Client: The site on my target, the acetolactate synthase 2 small subunit from Pasteurellaceae, includes the sequence's only tryptophan. How do edits to an antibody Fv fare against it?

Target: MTQTEMTIVANHRPEVLERILRVVRHRGFSVTRMKMLLENEKVWLDLTVIGERDVCRLVNQVAKLFDVVDVTCESCE

Starting Fv: VH: QVQLVQSGAEVKKPGSSVKVSCKASGGNFEYHWMSWVRQAPGQGLEYLGEVWANNGNTNYNKKFKGRVTITADKSTSTAYMELSSLRSEDTAVYYCARGLARFTSPEVTLNYWGQGTMVTVSS VL: DVVMTQSPLSLPVTLGQPASISCRSSQSLLDSKGYNQLNWFQQRPGQSPRRLIYKASNRASGVPDRFSGSGSGTDFTLKISRVEAEDVGVYYCMQGLHLPATFGQGTKLEIK

Here is the predicted structure of the unmutated complex.
């Protein structure tokens, strides 16, 4: 069971956090750590996730969300 | 694909200044820190400092404080390093390197590197 | 500033044999999340540095699995299980947790 960290930058919209978390759950991952900050009119979100599936496919799906501007994941670079 | 392309080699006289550019492509520029590292011929790596393109905040190695200025231009996705009052010991290859977007992880990371810019200081 | 000390500084190795490089920091590199913030870089002759290992033991993308990192706190090791000709170059450890970021002196790996 491998933990993976990612940093997400998104537009500040009421539903954006919920949409991100729904993608995480739908892809079969659990969040073990989360920190969120609003900075310069953007939502910065640090997530740590665990799961048995390919986390890089999760990262790609999060990056496709309309309000997600950037996703960084060291293990997927 | 993140790519960092630096300006060409420079030959400078002692006492002058040099400004090296580093253009980023293939990724986000403004949410990441850009660092500068140099390497004198036959020597190891030395960190100069960094800039956060989002707001222009900098951190400098105190060894170079007062002589180094690091900036970023979001509109062109380009970072700059300017070193003043050049001396012969400043002869080195200067690298830019891009780290992670830093929010809750404050550490310097050097994930992607430019090709390097040779700066030669001689009379 | 955190001093990073590598050993050995010169490492002649026979092809196909293992290699091991030590790095010691003057301060703990354990961060508040429990990660050891130690990086390893490879610089082949005439090239820019390339990150091999991050957070002490994680291989960067595209790094062959013959490279492995270990250690915690102040003592870290980079291992190459079977040295290949392409592994020739200088290896640096680096810490970025305590500003300014600092590098070890480098270990020059050569094929003997």
């Amino acid at each position: 069971m491998t933990q993976t960290e990612m940093t997400i930058v998104a537009n500040h919209r009421p539903e954006v956090l919920e949409r991100i978390l729904r993608v995480v759950r739908h892809r079969g991952f659990s969040v073990t750590r989360m920190k969120m900050l609003l900075e310069n009119e953007k939502v910065w979100l640090d997530l740590t996730v665990i799961g048995e599936r390919d986390v890089c496919r999760l990262v790609n799906q999060v990056a496709k969300l309309f309000d997600v501007v950037d996703v960084t994941c060291e293990s997927c670079e | 694909q993140v790519q960092l392309v630096q300006s060409g080699a420079e030959v400078k006289k002692p006492g002058s200044s040099v400004k090296v550019s580093c253009k980023a492509s293939g990724g986000n520029f403004e949410y990441h820190w850009m660092s500068w590292v140099r390497q004198a011929p036959g020597q190891g790596l030395e960190y100069l400092g960094e800039v956060w393109a989002n707001n222009g905040n900098t951190n400098y190695n105190k060894k170079f404080k007062g002589r180094v200025t690091i900036t970023a231009d979001k509109s062109t996705s380009t970072a700059y390093m300017e070193l003043s009052s050049l001396r012969s010991e400043d002869t080195a290859v200067y690298y830019c390197a891009r780290g992670l977007a830093r929010f809750t992880s404050p550490e310097v990371t050097l994930n992607y590197w430019g090709q390097g810019t040779m700066v030669t200081v001689s009379s | 500033d955190v001093v990073m000390t590598q050993s050995p500084l010169s490492l002649p190795v026979t092809l196909g044999q293992p290699a091991s490089i030590s790095c010691r920091s003057s301060q703990s590199l354990l961060d508040s999340k429990g990660y050891n913030q130690l990086n390893w870089f490879q610089q082949r002759p005439g090239q820019s540095p390339r990150r091999l290992i991050y957070k002490a033991s994680n291989r960067a993308s595209g790094v062959p699995d013959r490279f492995s990192g270990s250690g915690s706190g102040t003592d870290f090791t980079l291992k190459i299980s079977r040295v290949e000709a392409e592994d020739v170059g200088v290896y640096y450890c680096m810490q970025g947790l305590h500003l300014p970021a600092t590098f070890g002196q480098g270990t020059k790996l050569e094929i003997k």

Consultant: That tryptophan, W44, sits on a strand, in a site with many acidic side chains. All the structures and binding effects here come from evaluating computed interfaces, not from measurement. Numbering is sequential along each chain.

Client: What happens with heavy-chain Y31K plus light-chain Y54R?

Consultant: Heavy-chain Y31, in CDR-H1, lies against target V9, W44 and V69, while light-chain Y54, in the framework, meets target E74. The variant underperforms in silico against the parent sequence, meaning the best design so far. It has no reliable modelled pose, so contacts cannot explain why.

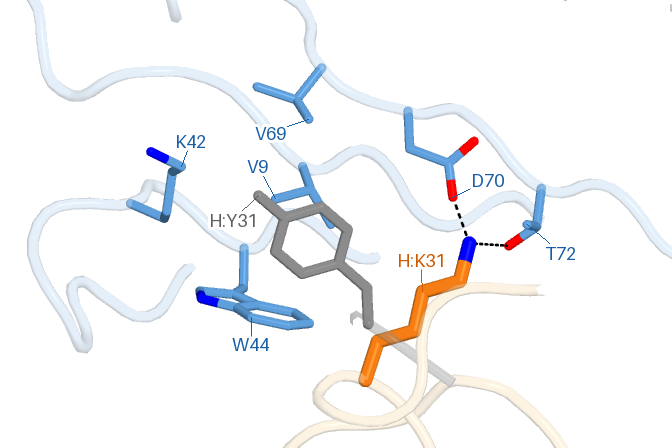
Heavy-chain Y31K near target V9, W44 and V69, with the old side chain gray, the new one orange and target residues blue. Here and below, any dashes link polar atoms that lie close in one sampled model; only those that persist from model to model count as bonds in the text.

Client: And heavy-chain T104R with light-chain K55H?

Consultant: The threonine, in CDR-H3, touches target K35, and the lysine, in CDR-L2, forms a salt bridge with target E5. Predicted affinity is about the same, so neither edit is kept. The arginine only grazes target E39, and the histidine target E5 and E74, suggesting the old contacts contribute little.

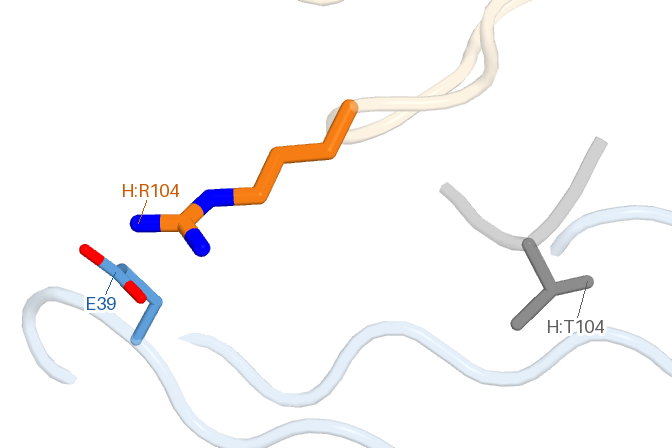
Heavy-chain T104R beside target E39, with the old binder overlaid on the new pose.

Client: What about heavy-chain N54F?

Consultant: This CDR-H2 asparagine hydrogen-bonds to target N40. Predicted affinity increases greatly, and the variant becomes the parent sequence. The phenylalanine rests against target E39, N40, K42 and W44, while its backbone bonds to N40. Neighbouring heavy-chain N55 also gains a hydrogen bond to target E39. The ring probably helps by covering the tryptophan and the nonpolar stems of nearby charged residues.

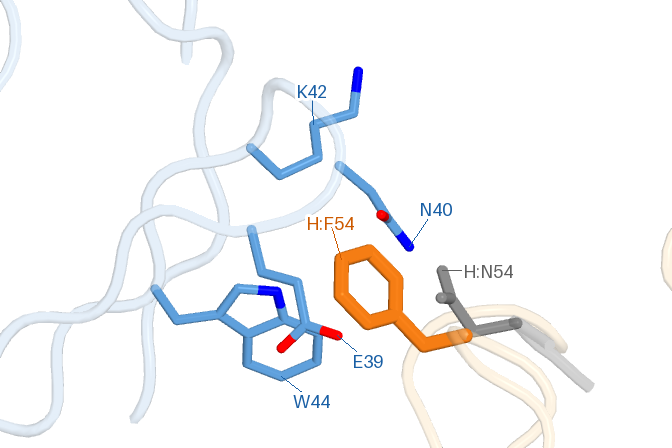
Heavy-chain N54F among target E39, N40, K42 and W44.

Client: How does heavy-chain H32A with N55G fare?

Consultant: In the parent sequence, heavy-chain H32 in CDR-H1 hydrogen-bonds to target D70, as N55 in CDR-H2 does to target E39. This variant is expected to be a much weaker binder. Neither small replacement keeps a steady contact. Losing both bonds to acidic partners is a likely cause, though the edits cannot be separated.

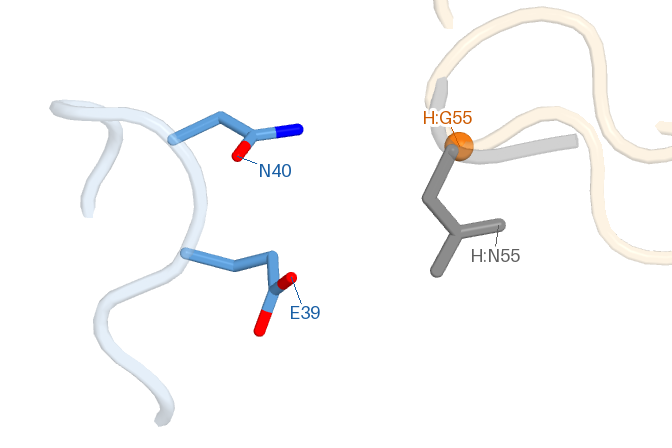
Heavy-chain N55G near target E39 and N40.

Client: What does light-chain Y35I do?

Consultant: This CDR-L1 tyrosine lies against target Q3 and E5 and hydrogen-bonds to both. Predicted affinity decreases. Isoleucine hardly reaches E5, and light-chain K33 loses its backbone bond to target Q3. The position seems to need tyrosine's reach and hydroxyl.

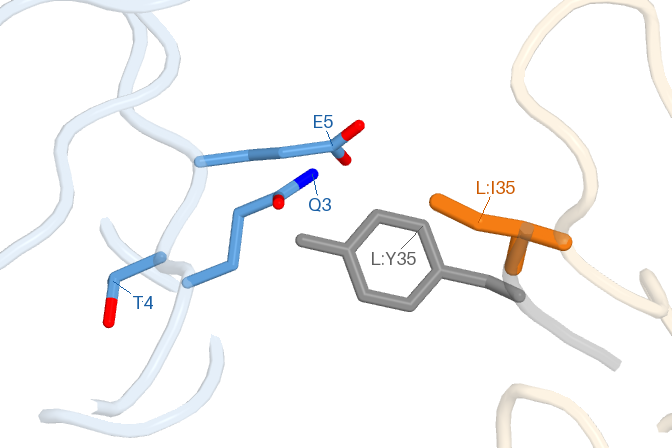
Light-chain Y35I beside target Q3, T4 and E5.

Client: And heavy-chain N28F together with light-chain Y35P?

Consultant: The CDR-H1 asparagine hydrogen-bonds to target D70 and the V69 backbone, while the tyrosine holds target Q3 and E5. The variant underperforms badly in silico. Phenylalanine still touches V69 and D70 but cannot make those bonds, and proline has no lasting contact. Both losses may matter, and proline could also distort the loop.

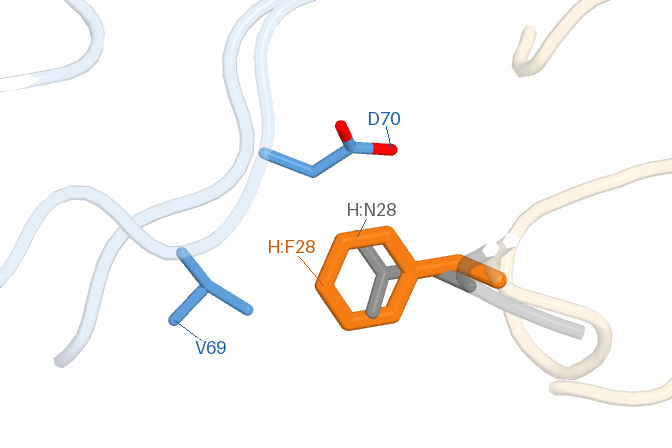
Heavy-chain N28F next to target V69 and D70.

Client: What about heavy-chain F103L?

Consultant: This CDR-H3 ring spans target K35 to L37 and W44 to D46. The variant is expected to be a weaker binder. Leucine retains only L37 and W44, and heavy-chain N55 loses its bond to target E39. In this parent sequence, the ring's broader coverage appears useful.

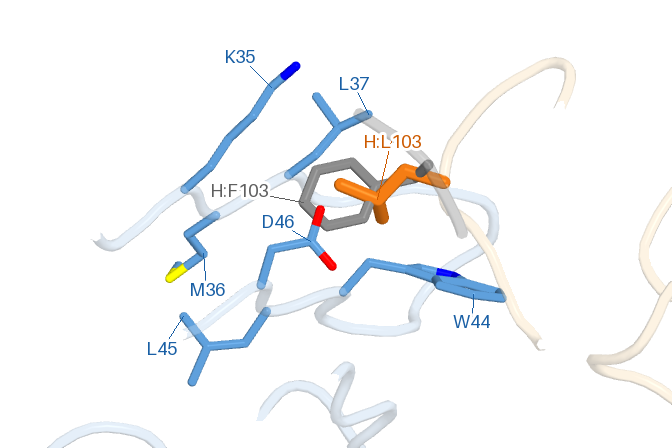
Heavy-chain F103L with target K35 to L37 and W44 to D46.

Client: How about light-chain S32D?

Consultant: The serine, in CDR-L1, just brushes target R33. Predicted affinity is essentially unchanged, and the parent sequence stays. Aspartate forms a salt bridge with R33, but light-chain K33 loses its own with target E5, so the two may cancel.

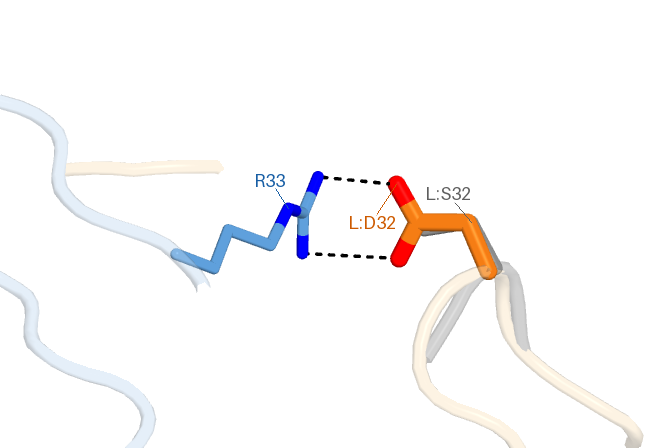
Light-chain S32D beside target R33.

Client: What comes of heavy-chain W52F?

Consultant: This CDR-H2 tryptophan leans on target W44. The variant performs about equally in silico and is not kept. Phenylalanine meets W44 too, so the larger ring seems unnecessary.

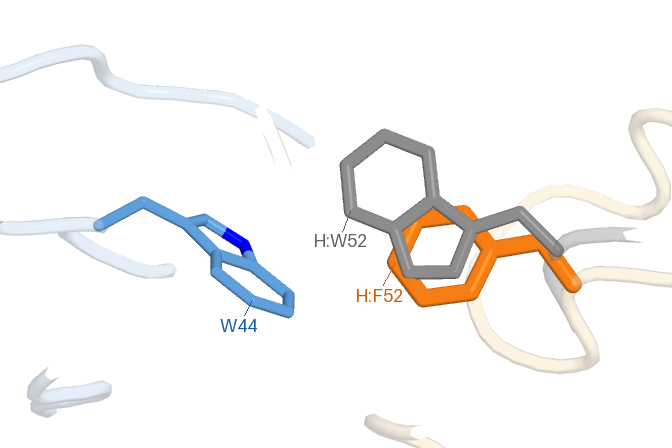
Heavy-chain W52F next to target W44.

Client: And heavy-chain F103Y with light-chain Y35L?

Consultant: The phenylalanine covers the strands around target L37 and W44, and the tyrosine bonds to target Q3 and E5. Predicted affinity decreases. Heavy-chain Y103 gains a hydrogen bond to target E39 but covers less of the strands, while light-chain L35 scarcely meets target E5. The resemblance to light-chain Y35I makes the leucine a suspect, without isolating it.

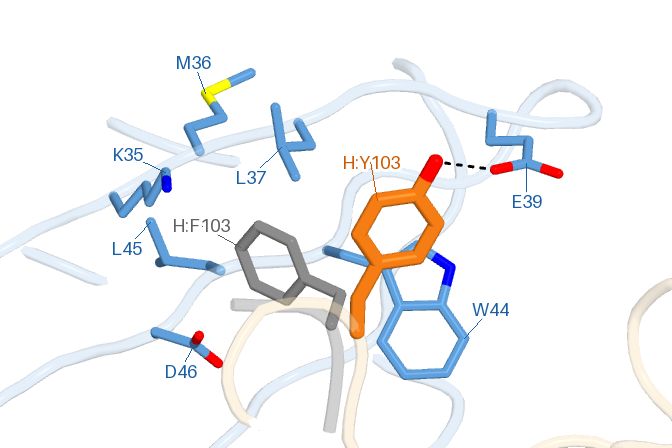
Heavy-chain F103Y among target K35, L37, E39, W44 and D46.

Client: What does heavy-chain Y31N do?

Consultant: The tyrosine now contacts target V9, W44, V69 and D70. The variant underperforms in silico. Asparagine keeps only W44, probably being too short and polar to cover the valines.

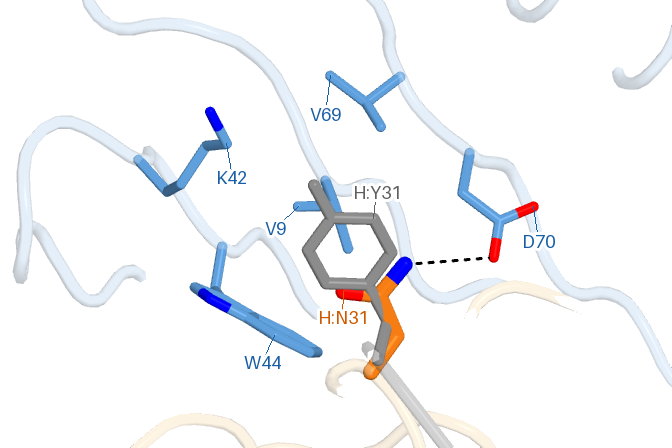
Heavy-chain Y31N near target V9, W44, V69 and D70.

Client: What about heavy-chain W52L?

Consultant: The parent sequence still has its tryptophan against target W44. The variant is expected to be a stronger binder and becomes the parent sequence. Leucine only skims W44, while heavy-chain H32 gains contact with target T72, and heavy-chain F103 trades target M36 and L45 for E39. These contacts do not clearly explain the gain. Since phenylalanine makes no difference here, perhaps a smaller, nonaromatic side chain lets the neighbouring loops settle.

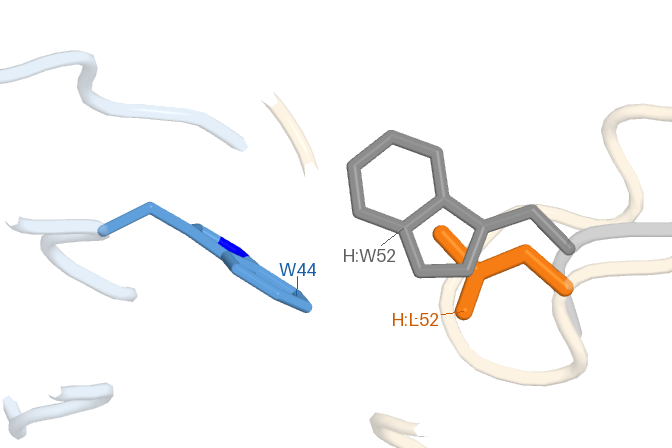
Heavy-chain W52L next to target W44.

Client: How does light-chain K33H fare?

Consultant: This CDR-L1 lysine makes a salt bridge with target E5, touches target R33 and bonds through its backbone to target Q3. Predicted affinity decreases. Histidine keeps the R33 contact and hydrogen-bonds to E5, but light-chain Y35 loses its bonds to target Q3 and E5. Disturbing that tyrosine may be the main cost.

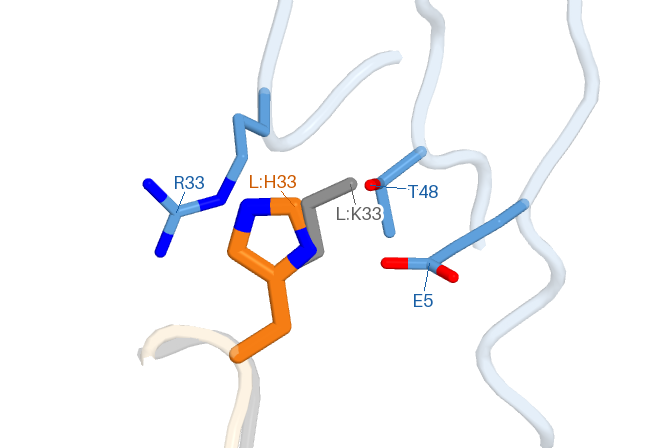
Light-chain K33H with target E5, R33 and T48.

Client: What if heavy-chain F103L and light-chain S32D come together?

Consultant: The phenylalanine now sits against target L37, E39 and W44, and the serine grazes target R33. The variant outperforms in silico, so both edits join the parent sequence. Leucine keeps the ring's partners, while aspartate hardly touches R33, so the contacts offer no clear reason. Separately, before heavy-chain W52L, the leucine edit underperforms and the aspartate edit is neutral. The difference could come from that changed background or from their pairing.

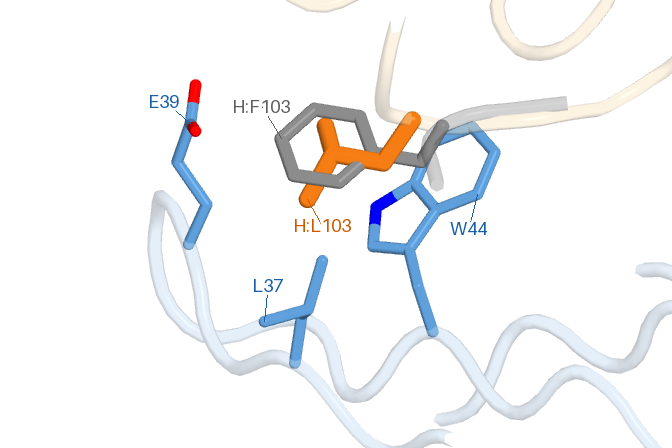
Heavy-chain F103L with target L37, E39 and W44.

Client: And light-chain Y54F with K55F?

Consultant: Both residues meet target E74, the tyrosine by packing and the lysine through a salt bridge. Predicted affinity holds about level, and neither edit is kept. Both new rings lie against E74, suggesting that neither the hydroxyl nor this charge is essential.

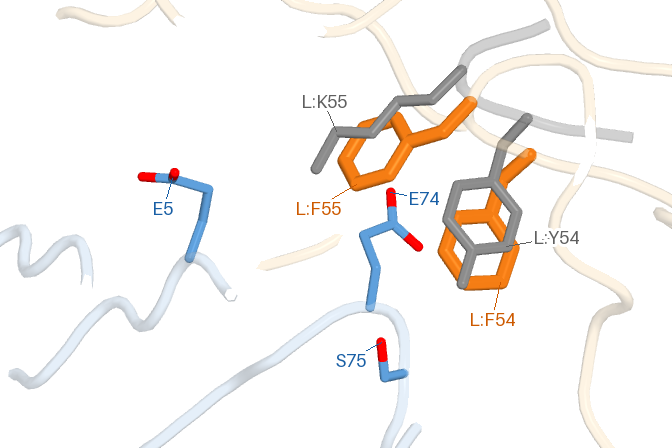
Light-chain Y54F and K55F near target E5, E74 and S75.

Client: What happens with heavy-chain T109R?

Consultant: This CDR-H3 threonine has only a glancing contact with target E74. The variant roughly matches the parent sequence in silico and is not carried forward. Arginine forms a salt bridge with E74, but light-chain Y35 loses its hydrogen bond to target E5, among other shifts that may offset the gain.

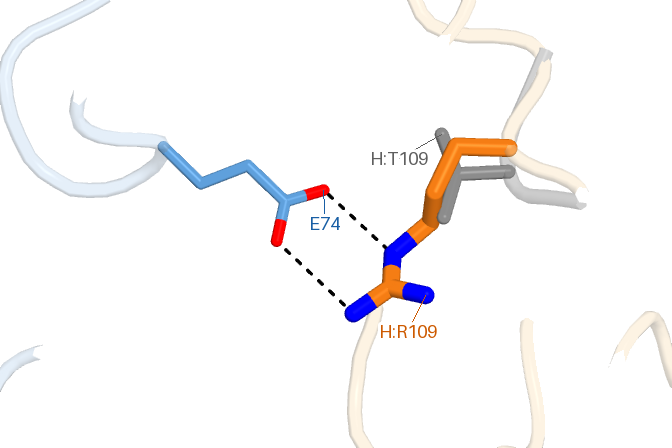
Heavy-chain T109R beside target E74.

Client: Which design ranks highest overall?

Consultant: The one carrying heavy-chain W52L, N54F and F103L with light-chain S32D. Its interface is confidently modelled, and it is expected to be a much stronger binder than the starting Fv.

Its sequence is: VH: QVQLVQSGAEVKKPGSSVKVSCKASGGNFEYHWMSWVRQAPGQGLEYLGEVLAFNGNTNYNKKFKGRVTITADKSTSTAYMELSSLRSEDTAVYYCARGLARLTSPEVTLNYWGQGTMVTVSS VL: DVVMTQSPLSLPVTLGQPASISCRSSQSLLDDKGYNQLNWFQQRPGQSPRRLIYKASNRASGVPDRFSGSGSGTDFTLKISRVEAEDVGVYYCMQGLHLPATFGQGTKLEIK

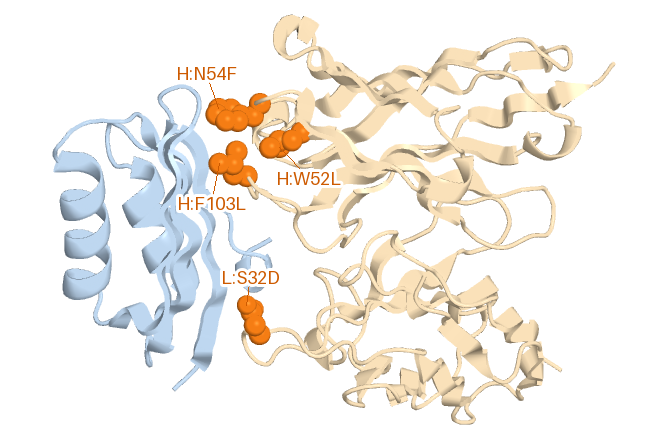
The whole final complex, with the target pale blue, the binder pale orange and side chains that differ from the start as orange spheres.

Client: So what does this target want from a binder?

Consultant: The predictions favor nonpolar cover around target W44. Phenylalanine at heavy-chain 54 gives the largest predicted gain, and tyrosine at heavy-chain 31 extends the cover to target V9 and V69. Bigger is not always better: leucine is preferred at heavy-chain 52, and it suits heavy-chain 103 when accompanied by heavy-chain L52 and light-chain D32.

Around that patch, they favor hydrogen bonds to the acidic residues. The clearest case is light-chain Y35 at target Q3 and E5, with light-chain K33 beside it. Heavy-chain N28, H32 and N55 also look worth keeping, though that evidence comes from paired edits.

Extra salt bridges to target R33 or E74 bring no predicted gain from a single edit. The changes to avoid are shortening heavy-chain Y31, making light-chain Y35 aliphatic, swapping light-chain K33 for histidine, and stripping the polar side chains that face target E39 and D70.